Scientist: The target is a Pseudomonas head-tail joining protein: MALDFNSLLHGPVARIFGEQGQGAKALPLYTPPGGAAFEVDGVFDSAYVSLELLDGTTSSTLENTFGAALSAFQVKPVQNGMITIPRLGNTYYVRDVQPDGHGWVLLKLIKK

The starting design is a nanobody: EVQLVESGGGLVQAGGSLRLSCVASGINVETSIMAWYRQPPGNERDWVATIPGNIPRYADSVKGRFTVSRDNAKNTLYLQMNSLEPEDTATYYCWDGLSDIWGQGTLVTVSS

Here is the predicted structure of the unmutated complex.
Amino acid sequence: MALDFNSLLHGPVARIFGEQGQGAKALPLYTPPGGAAFEVDGVFDSAYVSLELLDGTTSSTLENTFGAALSAFQVKPVQNGMITIPRLGNTYYVRDVQPDGHGWVLLKLIKK
Amino acid sequence: EVQLVESGGGLVQAGGSLRLSCVASGINVETSIMAWYRQPPGNERDWVATIPGNIPRYADSVKGRFTVSRDNAKNTLYLQMNSLEPEDTATYYCWDGLSDIWGQGTLVTVSS
């Protein structure tokens, strides 16, 4: 039996640390542009990030990300797709898609 | 313009039933992510149910007692609430996840 990196690492990470594993009972949803939504569990994170600007002032921005196994998506996630987090009652647009090259993908999100 | 209008709230005895309606305009209930939330007096808004396609999802506290459904011809989302308990007392809100629009809410009071 060949070991599958996704099923050994990414599947358990999404199940344990994703929305379902964090006590949420509704899975996140991905909506492709022009397509139908489908469930995809993953790790939603929302944190303020401070950046020092070129003029020496500090700017603080809210960074929202959604990380999941790429195999959990029925179609590849793309910019302008949407992620819905029912626990929060929020929907975000995908701003950037950052695969790690090993089957995990990090979606940078913007609140609409 | 997206609008969601809830109705059907009222005063009901414990063990009773109510059906809430959410009439939508400006969106297609059939192809959207529709959900019900509730806000108990003095508390934060809680997720109740989501219907992202044909298979609804429910919070554990309402499973087996509440049923979400839709009538696509009337562009209307329903919440059938059975075996009501005083803990179900709340303002109930309809949410369209794709447009991120909320209704104004309808109050349900369950007396003991």

How does it sit?

Colleague: Every structure and outcome here is computed, and none is measured. In the binder's loops, Ile33 of CDR1, Pro52 of CDR2, and Trp95 and Leu98 of CDR3 cover a patch that includes target strand residues Leu29, Thr31, Met82 and Thr84. Binder Arg57 and Asp100 form salt bridges. From the framework, Tyr37 hydrogen-bonds to the backbone of target Pro86, and Trp47 rests against target Lys25 and Ala26.

Scientist: The first round brings Arg57Asn and Asp100Tyr. The old residues pair with target Glu39 and Lys111, respectively. What happens?

Colleague: Predicted affinity decreases sharply, and no reliable binding arrangement emerges. Removing both salt bridges may be too costly, though their effects can't be separated here.

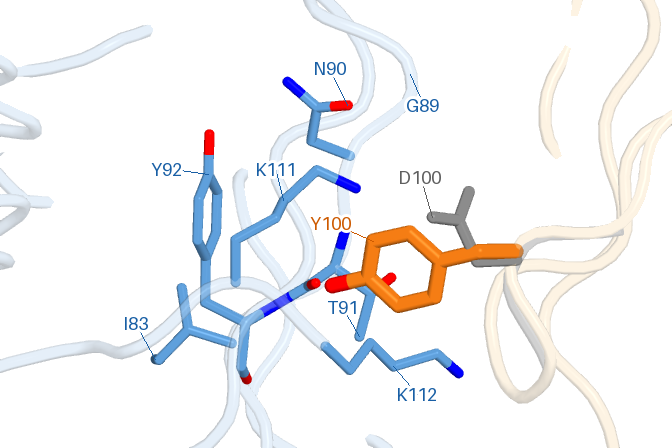
Asp100Tyr overlaid on the earlier pose near target Asn90, Thr91 and Lys111, with the old side chain gray, the new one orange and target residues blue. Here and below, any dashes link polar atoms that lie close in one sampled model; the description keeps to bonds found in a majority of the models.

Scientist: Next come Arg57Ser, Gly97Leu and Ser99Asp. Arg57 pairs with target Glu39, Gly97 makes a backbone hydrogen bond to target Thr91, and Ser99 has no steady partner.

Colleague: Computed binding goes far down, leaving the nanobody's placement uncertain. Serine can't replace the arginine's charge, and leucine may crowd the strand, so either could contribute.

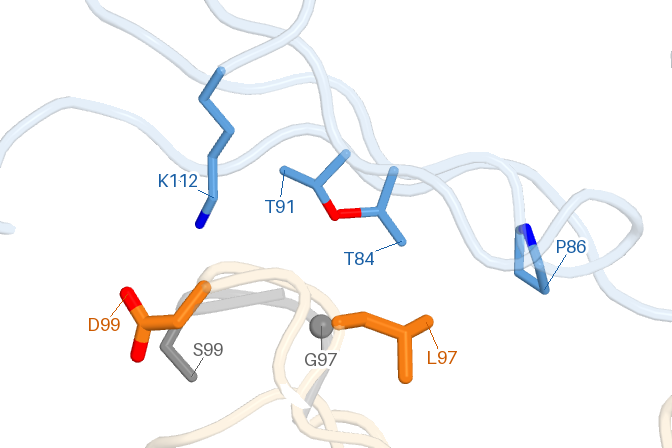
Gly97Leu and Ser99Asp overlaid on the earlier pose, with target Thr84, Thr91 and Lys112.

Scientist: What about Asn54Ser with Asp100Leu? Asn54, in CDR2, makes no lasting contact, while Asp100 bridges to target Lys111.

Colleague: The pair outperforms the start in silico and becomes the working design. Ser54 stays free, while Leu100 lies against target Asn90, Thr91 and Lys112; binder Leu98 loses target Thr31. Nonpolar packing may be worth more here than an exposed salt bridge, which competes with water.

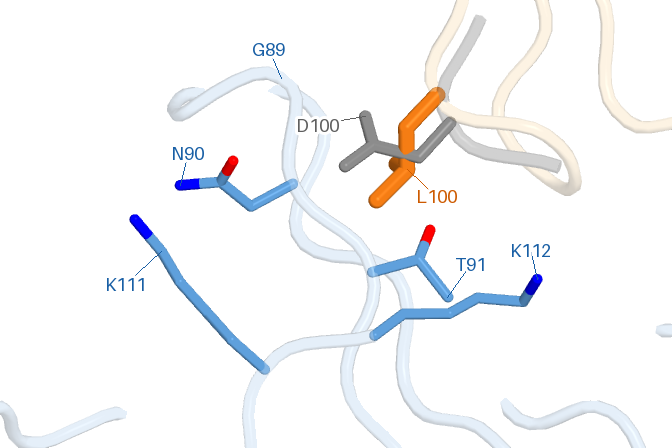
Asp100Leu beside target Asn90, Thr91, Lys111 and Lys112.

Scientist: Then Ser99Thr and Leu100Val, both in CDR3. Ser99 has no regular contact, and Leu100 has the packing you just described.

Colleague: Predicted affinity increases, and both mutations are kept. Thr99 grazes target Lys112, and Val100 packs against that lysine alone. The contacts don't explain the gain; perhaps these beta-branched side chains steady the loop by limiting its backbone motion.

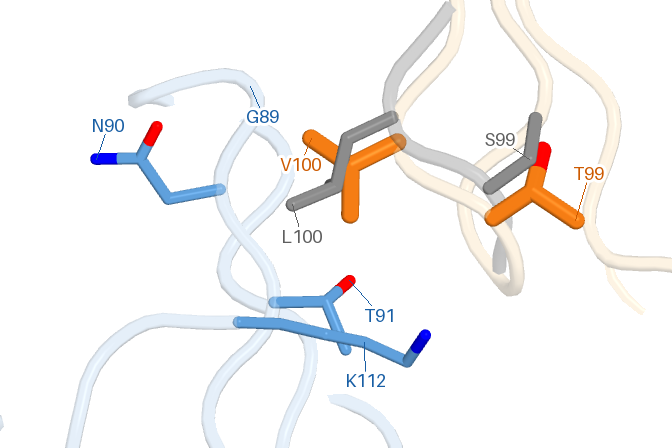
Leu100Val and Ser99Thr near target Thr91 and Lys112.

Scientist: How do Gly97Pro and Leu98Pro fare? Gly97 bonds to target Thr91. Leu98 now touches target Thr31 again and has a backbone hydrogen bond to target Lys112.

Colleague: They are predicted to impair binding severely, with no dependable pose. Proline lacks an amide hydrogen and restricts the backbone, so two in a row probably disrupt this hydrogen-bonded stretch.

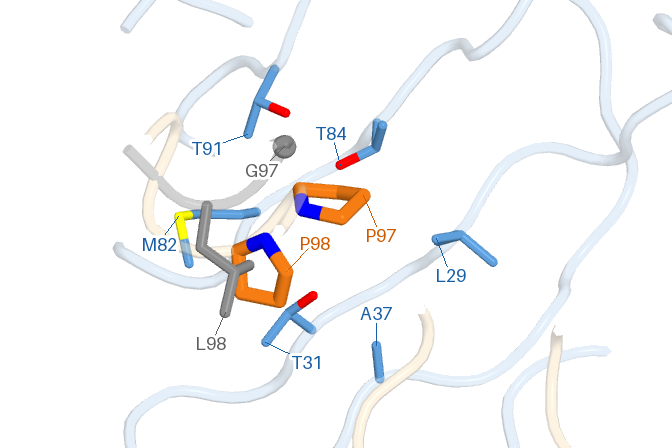
Leu98Pro and Gly97Pro with target Thr31, Met82 and Thr91.

Scientist: And Arg57Lys with Gly97Leu, at the salt bridge to target Glu39 and the backbone bond to target Thr91?

Colleague: That variant greatly underperforms the working design in silico, and its position is unresolved. Lysine keeps the charge but lacks arginine's broad hydrogen-bonding group, while leucine adds bulk and limits flexibility. Either might be responsible.

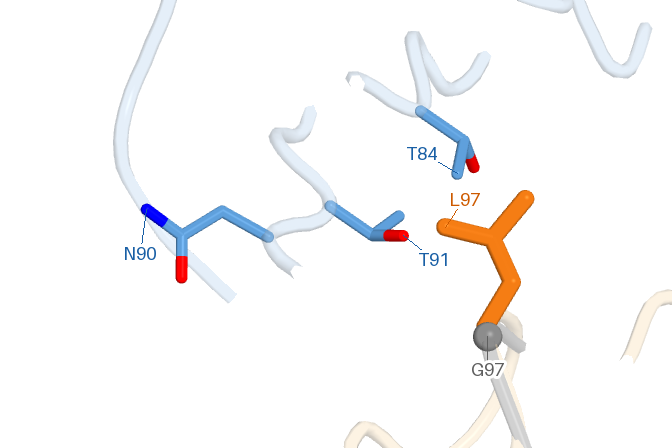
Gly97Leu superimposed on the earlier pose beside target Thr84, Asn90 and Thr91.

Scientist: This round combines Ile33Thr and Leu98Pro. Ile33 nestles among target Leu29, Ala37 and Thr84; Leu98 meets target Thr31 and Lys112.

Colleague: Computed binding drops steeply, and no convincing complex forms. Threonine puts a smaller, polar group on a largely nonpolar patch, which may compound any distortion of CDR3 by proline.

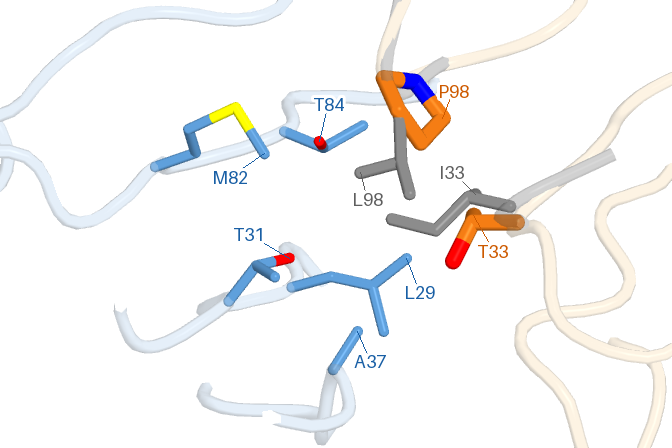
Ile33Thr and Leu98Pro facing target Leu29, Thr31, Ala37 and Met82.

Scientist: Consider Ile33Phe, Trp95Leu and Val100Thr. Ile33 covers that same patch, Trp95 lies over target Thr84, Gly89 and Asn90, and Val100 touches target Lys112.

Colleague: There is a large decrease in predicted affinity, without a trustworthy pose. Positions 33 and 95 both remain hydrophobic, which suggests that shape matters too, although the new hydroxyl at 100 could share the blame.

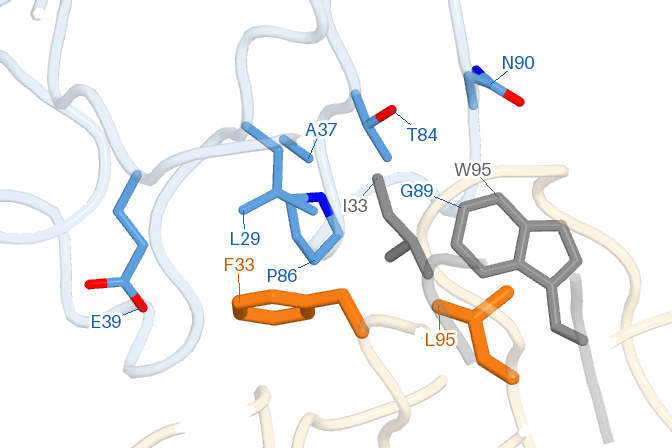
Ile33Phe and Trp95Leu with target Leu29, Ala37, Thr84 and Gly89.

Scientist: What of Ile33Thr, Arg57Asn and Val100Tyr? Their predecessors contact the target's Leu29 patch, Glu39 and Lys112, in that order.

Colleague: Together they are predicted to impair binding heavily. The new contacts can't be assigned, but weakening nonpolar packing while removing a salt bridge is a plausible cause.

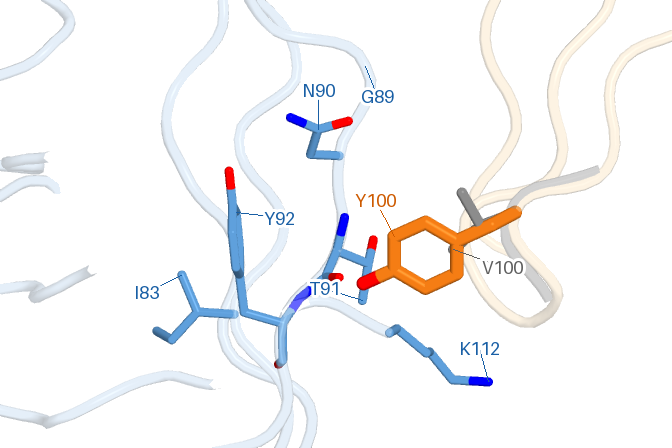
Val100Tyr laid onto the earlier pose near target Asn90, Thr91 and Lys112.

Scientist: Now Asn28Ser in CDR1, with Pro52Ala and Pro56Leu in CDR2. Pro52 leans on target Leu29, and the other two have no stable contacts.

Colleague: Computed binding goes up, so all three join the working design. Ala52 only brushes target Leu29, and Ser28 and Leu56 find no steady partners. Elsewhere, binder Ile55 gains packing against target Glu39, and Val100 against target Thr91. Replacing two prolines may let CDR2 settle differently, but this round singles out no one mutation.

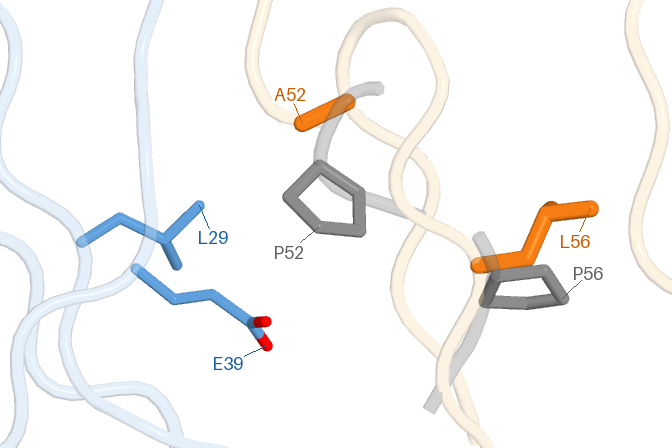
Pro52Ala and Pro56Leu with target Leu29 and Glu39.

Scientist: Next are Ala52Phe and Arg57Phe, where alanine skims target Leu29 and arginine pairs with target Glu39.

Colleague: The variant underperforms badly in silico and has no clear docking position. Phenylalanine can't form the salt bridge, and a ring at 52 may be too large.

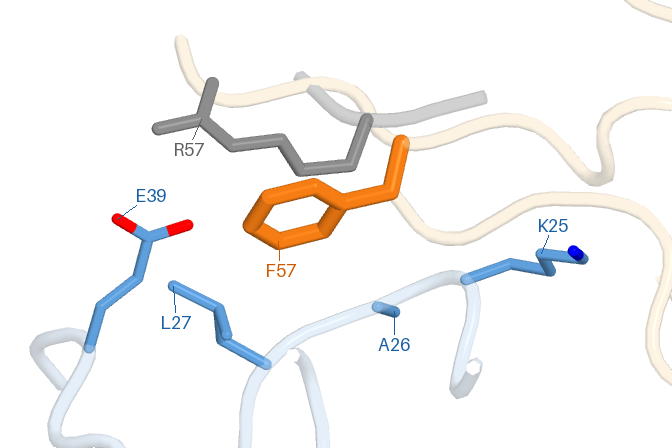
Arg57Phe near target Lys25, Ala26, Leu27 and Glu39.

Scientist: How about Ile33Tyr and Trp95Ser? Both old residues touch target Thr84, with Ile33 also reaching target Leu29 and Ala37, and Trp95 target Gly89 and Asn90.

Colleague: Predicted affinity decreases greatly, and the geometry becomes uncertain. Tyrosine may overfill one site while serine leaves the other uncovered.

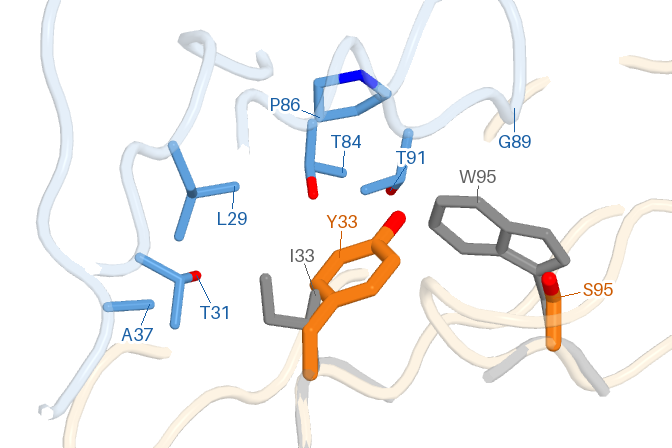
Ile33Tyr and Trp95Ser overlaid on the earlier pose, with target Leu29, Ala37, Thr84 and Gly89.

Scientist: Take Arg57Lys, Trp95Gln and Gly97Leu. The current residues engage target Glu39, the surface around target Gly89, and target Thr91, respectively.

Colleague: Computed binding falls a long way, though a pose is still defined. Lys57 keeps the salt bridge, and Leu97 keeps the backbone bond while touching target Thr84 and Gly89. Gln95 packs against target Gly89 and hydrogen-bonds to its backbone, but lacks tryptophan's other contacts. Binder Leu98 also loses target Thr31. The new interactions apparently don't compensate, perhaps because the broad indole ring is hard to replace.

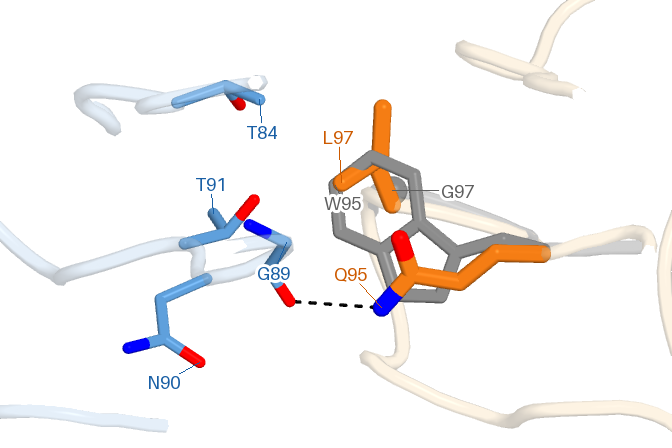
Trp95Gln and Gly97Leu beside target Thr84, Gly89, Asn90 and Thr91.

Scientist: Then Ile55Thr, Thr99Ser and Val100Pro. Ile55 rests on target Glu39, Thr99 grazes target Lys112, and Val100 meets target Thr91 and Lys112.

Colleague: This set is predicted to impair binding strongly, and no placement is reliable. Trimming side chains at 55 and 99 could cost packing, and proline could bend CDR3 out of shape.

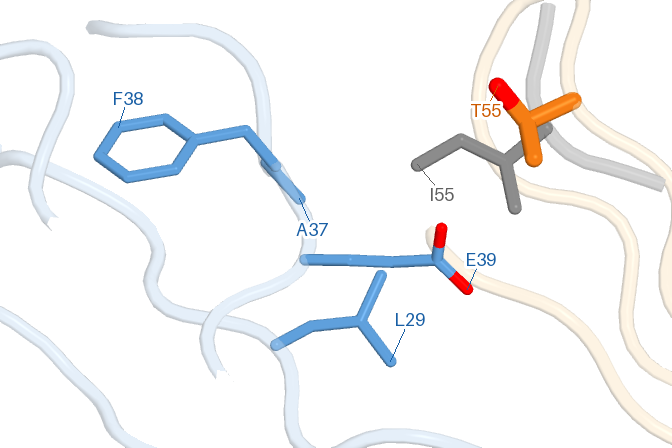
Ile55Thr superimposed on the earlier pose near target Leu29, Phe38 and Glu39.

Scientist: What happens with Ser54Asn and Val100Asp, which restore starting residues? Ser54 has no steady contact, and Val100 sits against target Thr91 and Lys112.

Colleague: Predicted affinity decreases. Asn54 remains unengaged, and Asp100 trades the packing for its old bridge to target Lys111. As in the third round, this suggests a nonpolar residue suits position 100, though position 54 again changes alongside it.

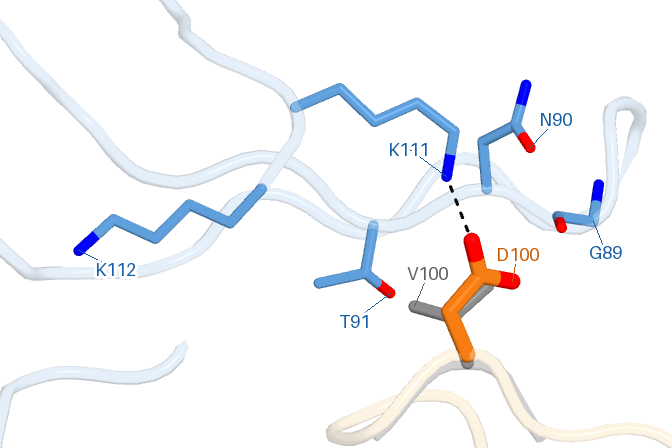
Val100Asp with target Thr91, Lys111 and Lys112.

Scientist: And Ser54Asn and Val100Asp together with Ala52Pro? They start from those same contacts, with Ala52 lightly touching target Leu29.

Colleague: Computed binding goes far below the working design's. Pro52 packs against target Leu29 and Asp100 bridges to target Lys111, but binder Leu98 loses its backbone bond to target Lys112. Only Ala52Pro distinguishes this from the previous round, so proline appears costly in this background despite its closer contact, possibly by shifting how the binder sits.

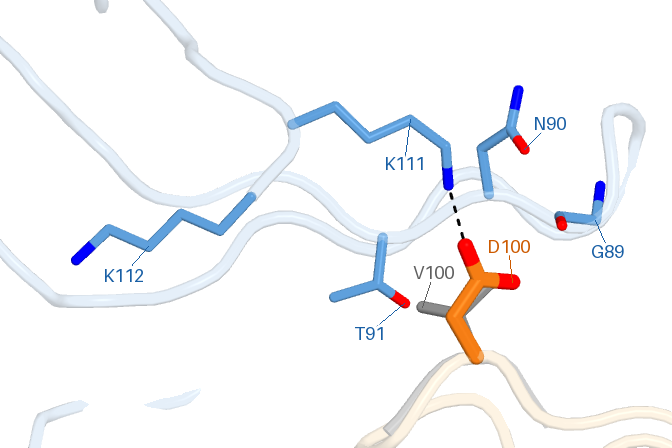
Val100Asp near target Asn90, Thr91, Lys111 and Lys112.

Scientist: Now Ile55Arg, Arg57Glu and Trp95Phe. Ile55 and Arg57 both contact target Glu39, while Trp95 covers target Thr84, Gly89 and Asn90.

Colleague: It underperforms by a wide margin in silico, with no credible pose. Glu57 probably repels target Glu39, and the smaller ring at 95 may cover too little. An arginine at 55 doesn't rescue the combination.

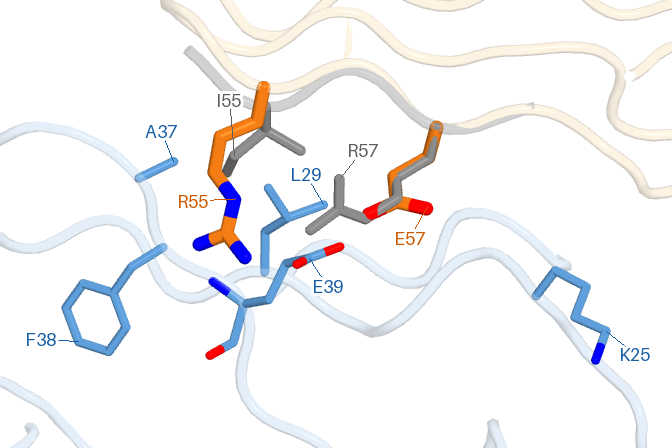
Ile55Arg and Arg57Glu laid onto the earlier pose, with target Lys25, Leu29 and Glu39.

Scientist: What about Ile33Gly, Trp95Ala and Leu98Pro? Ile33 and Trp95 pack around target Thr84, and Leu98 touches target Thr31 and Met82 while bonding to target Lys112.

Colleague: Predicted affinity decreases drastically, and the binder has no settled position. The likely cause is the loss of so much nonpolar surface at once.

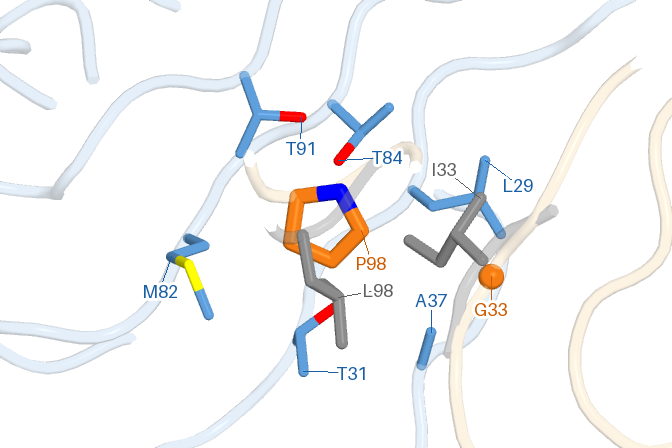
Leu98Pro and Ile33Gly overlaid on the earlier pose, with target Leu29, Thr31, Met82 and Thr84.

Scientist: Which design comes out best overall?

Colleague: The working design from the tenth round: EVQLVESGGGLVQAGGSLRLSCVASGISVETSIMAWYRQPPGNERDWVATIAGSILRYADSVKGRFTVSRDNAKNTLYLQMNSLEPEDTATYYCWDGLTVIWGQGTLVTVSS

It carries Asn28Ser, Pro52Ala, Asn54Ser, Pro56Leu, Ser99Thr and Asp100Val. It far outperforms the start in silico, and its interface is predicted with confidence.

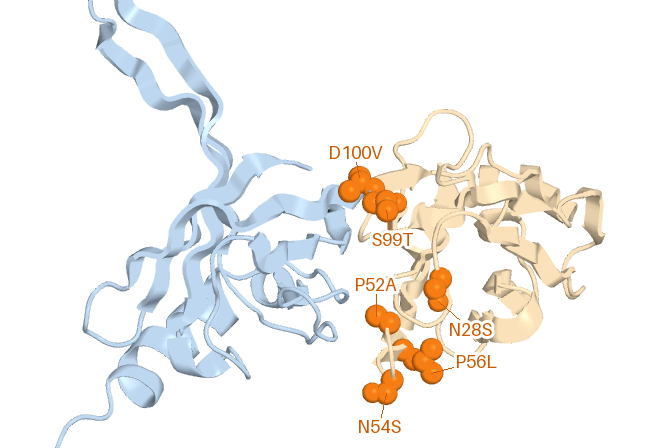
The whole final complex, with the target pale blue, the binder pale orange and side chains that differ from the start as orange spheres.

Scientist: So what does this target want from a binder?

Colleague: The predictions favor closely fitted nonpolar side chains over its strands: isoleucine at 33, tryptophan at 95 and leucine at 98, supported by framework Tyr37 and Trp47. They favor Arg57 and Ile55 against target Glu39, and glycine at 97 in a CDR3 that makes backbone bonds to target Thr91 and Lys112. Position 100 does best with a compact hydrophobic residue such as valine, and position 52 with alanine.

Because the mutations come in groups, most single-position preferences are inferences. With that caution, the predictions argue against prolines at 52, 97, 98 or 100, aspartate at 100, resizing Ile33, shrinking Trp95 and replacing Arg57.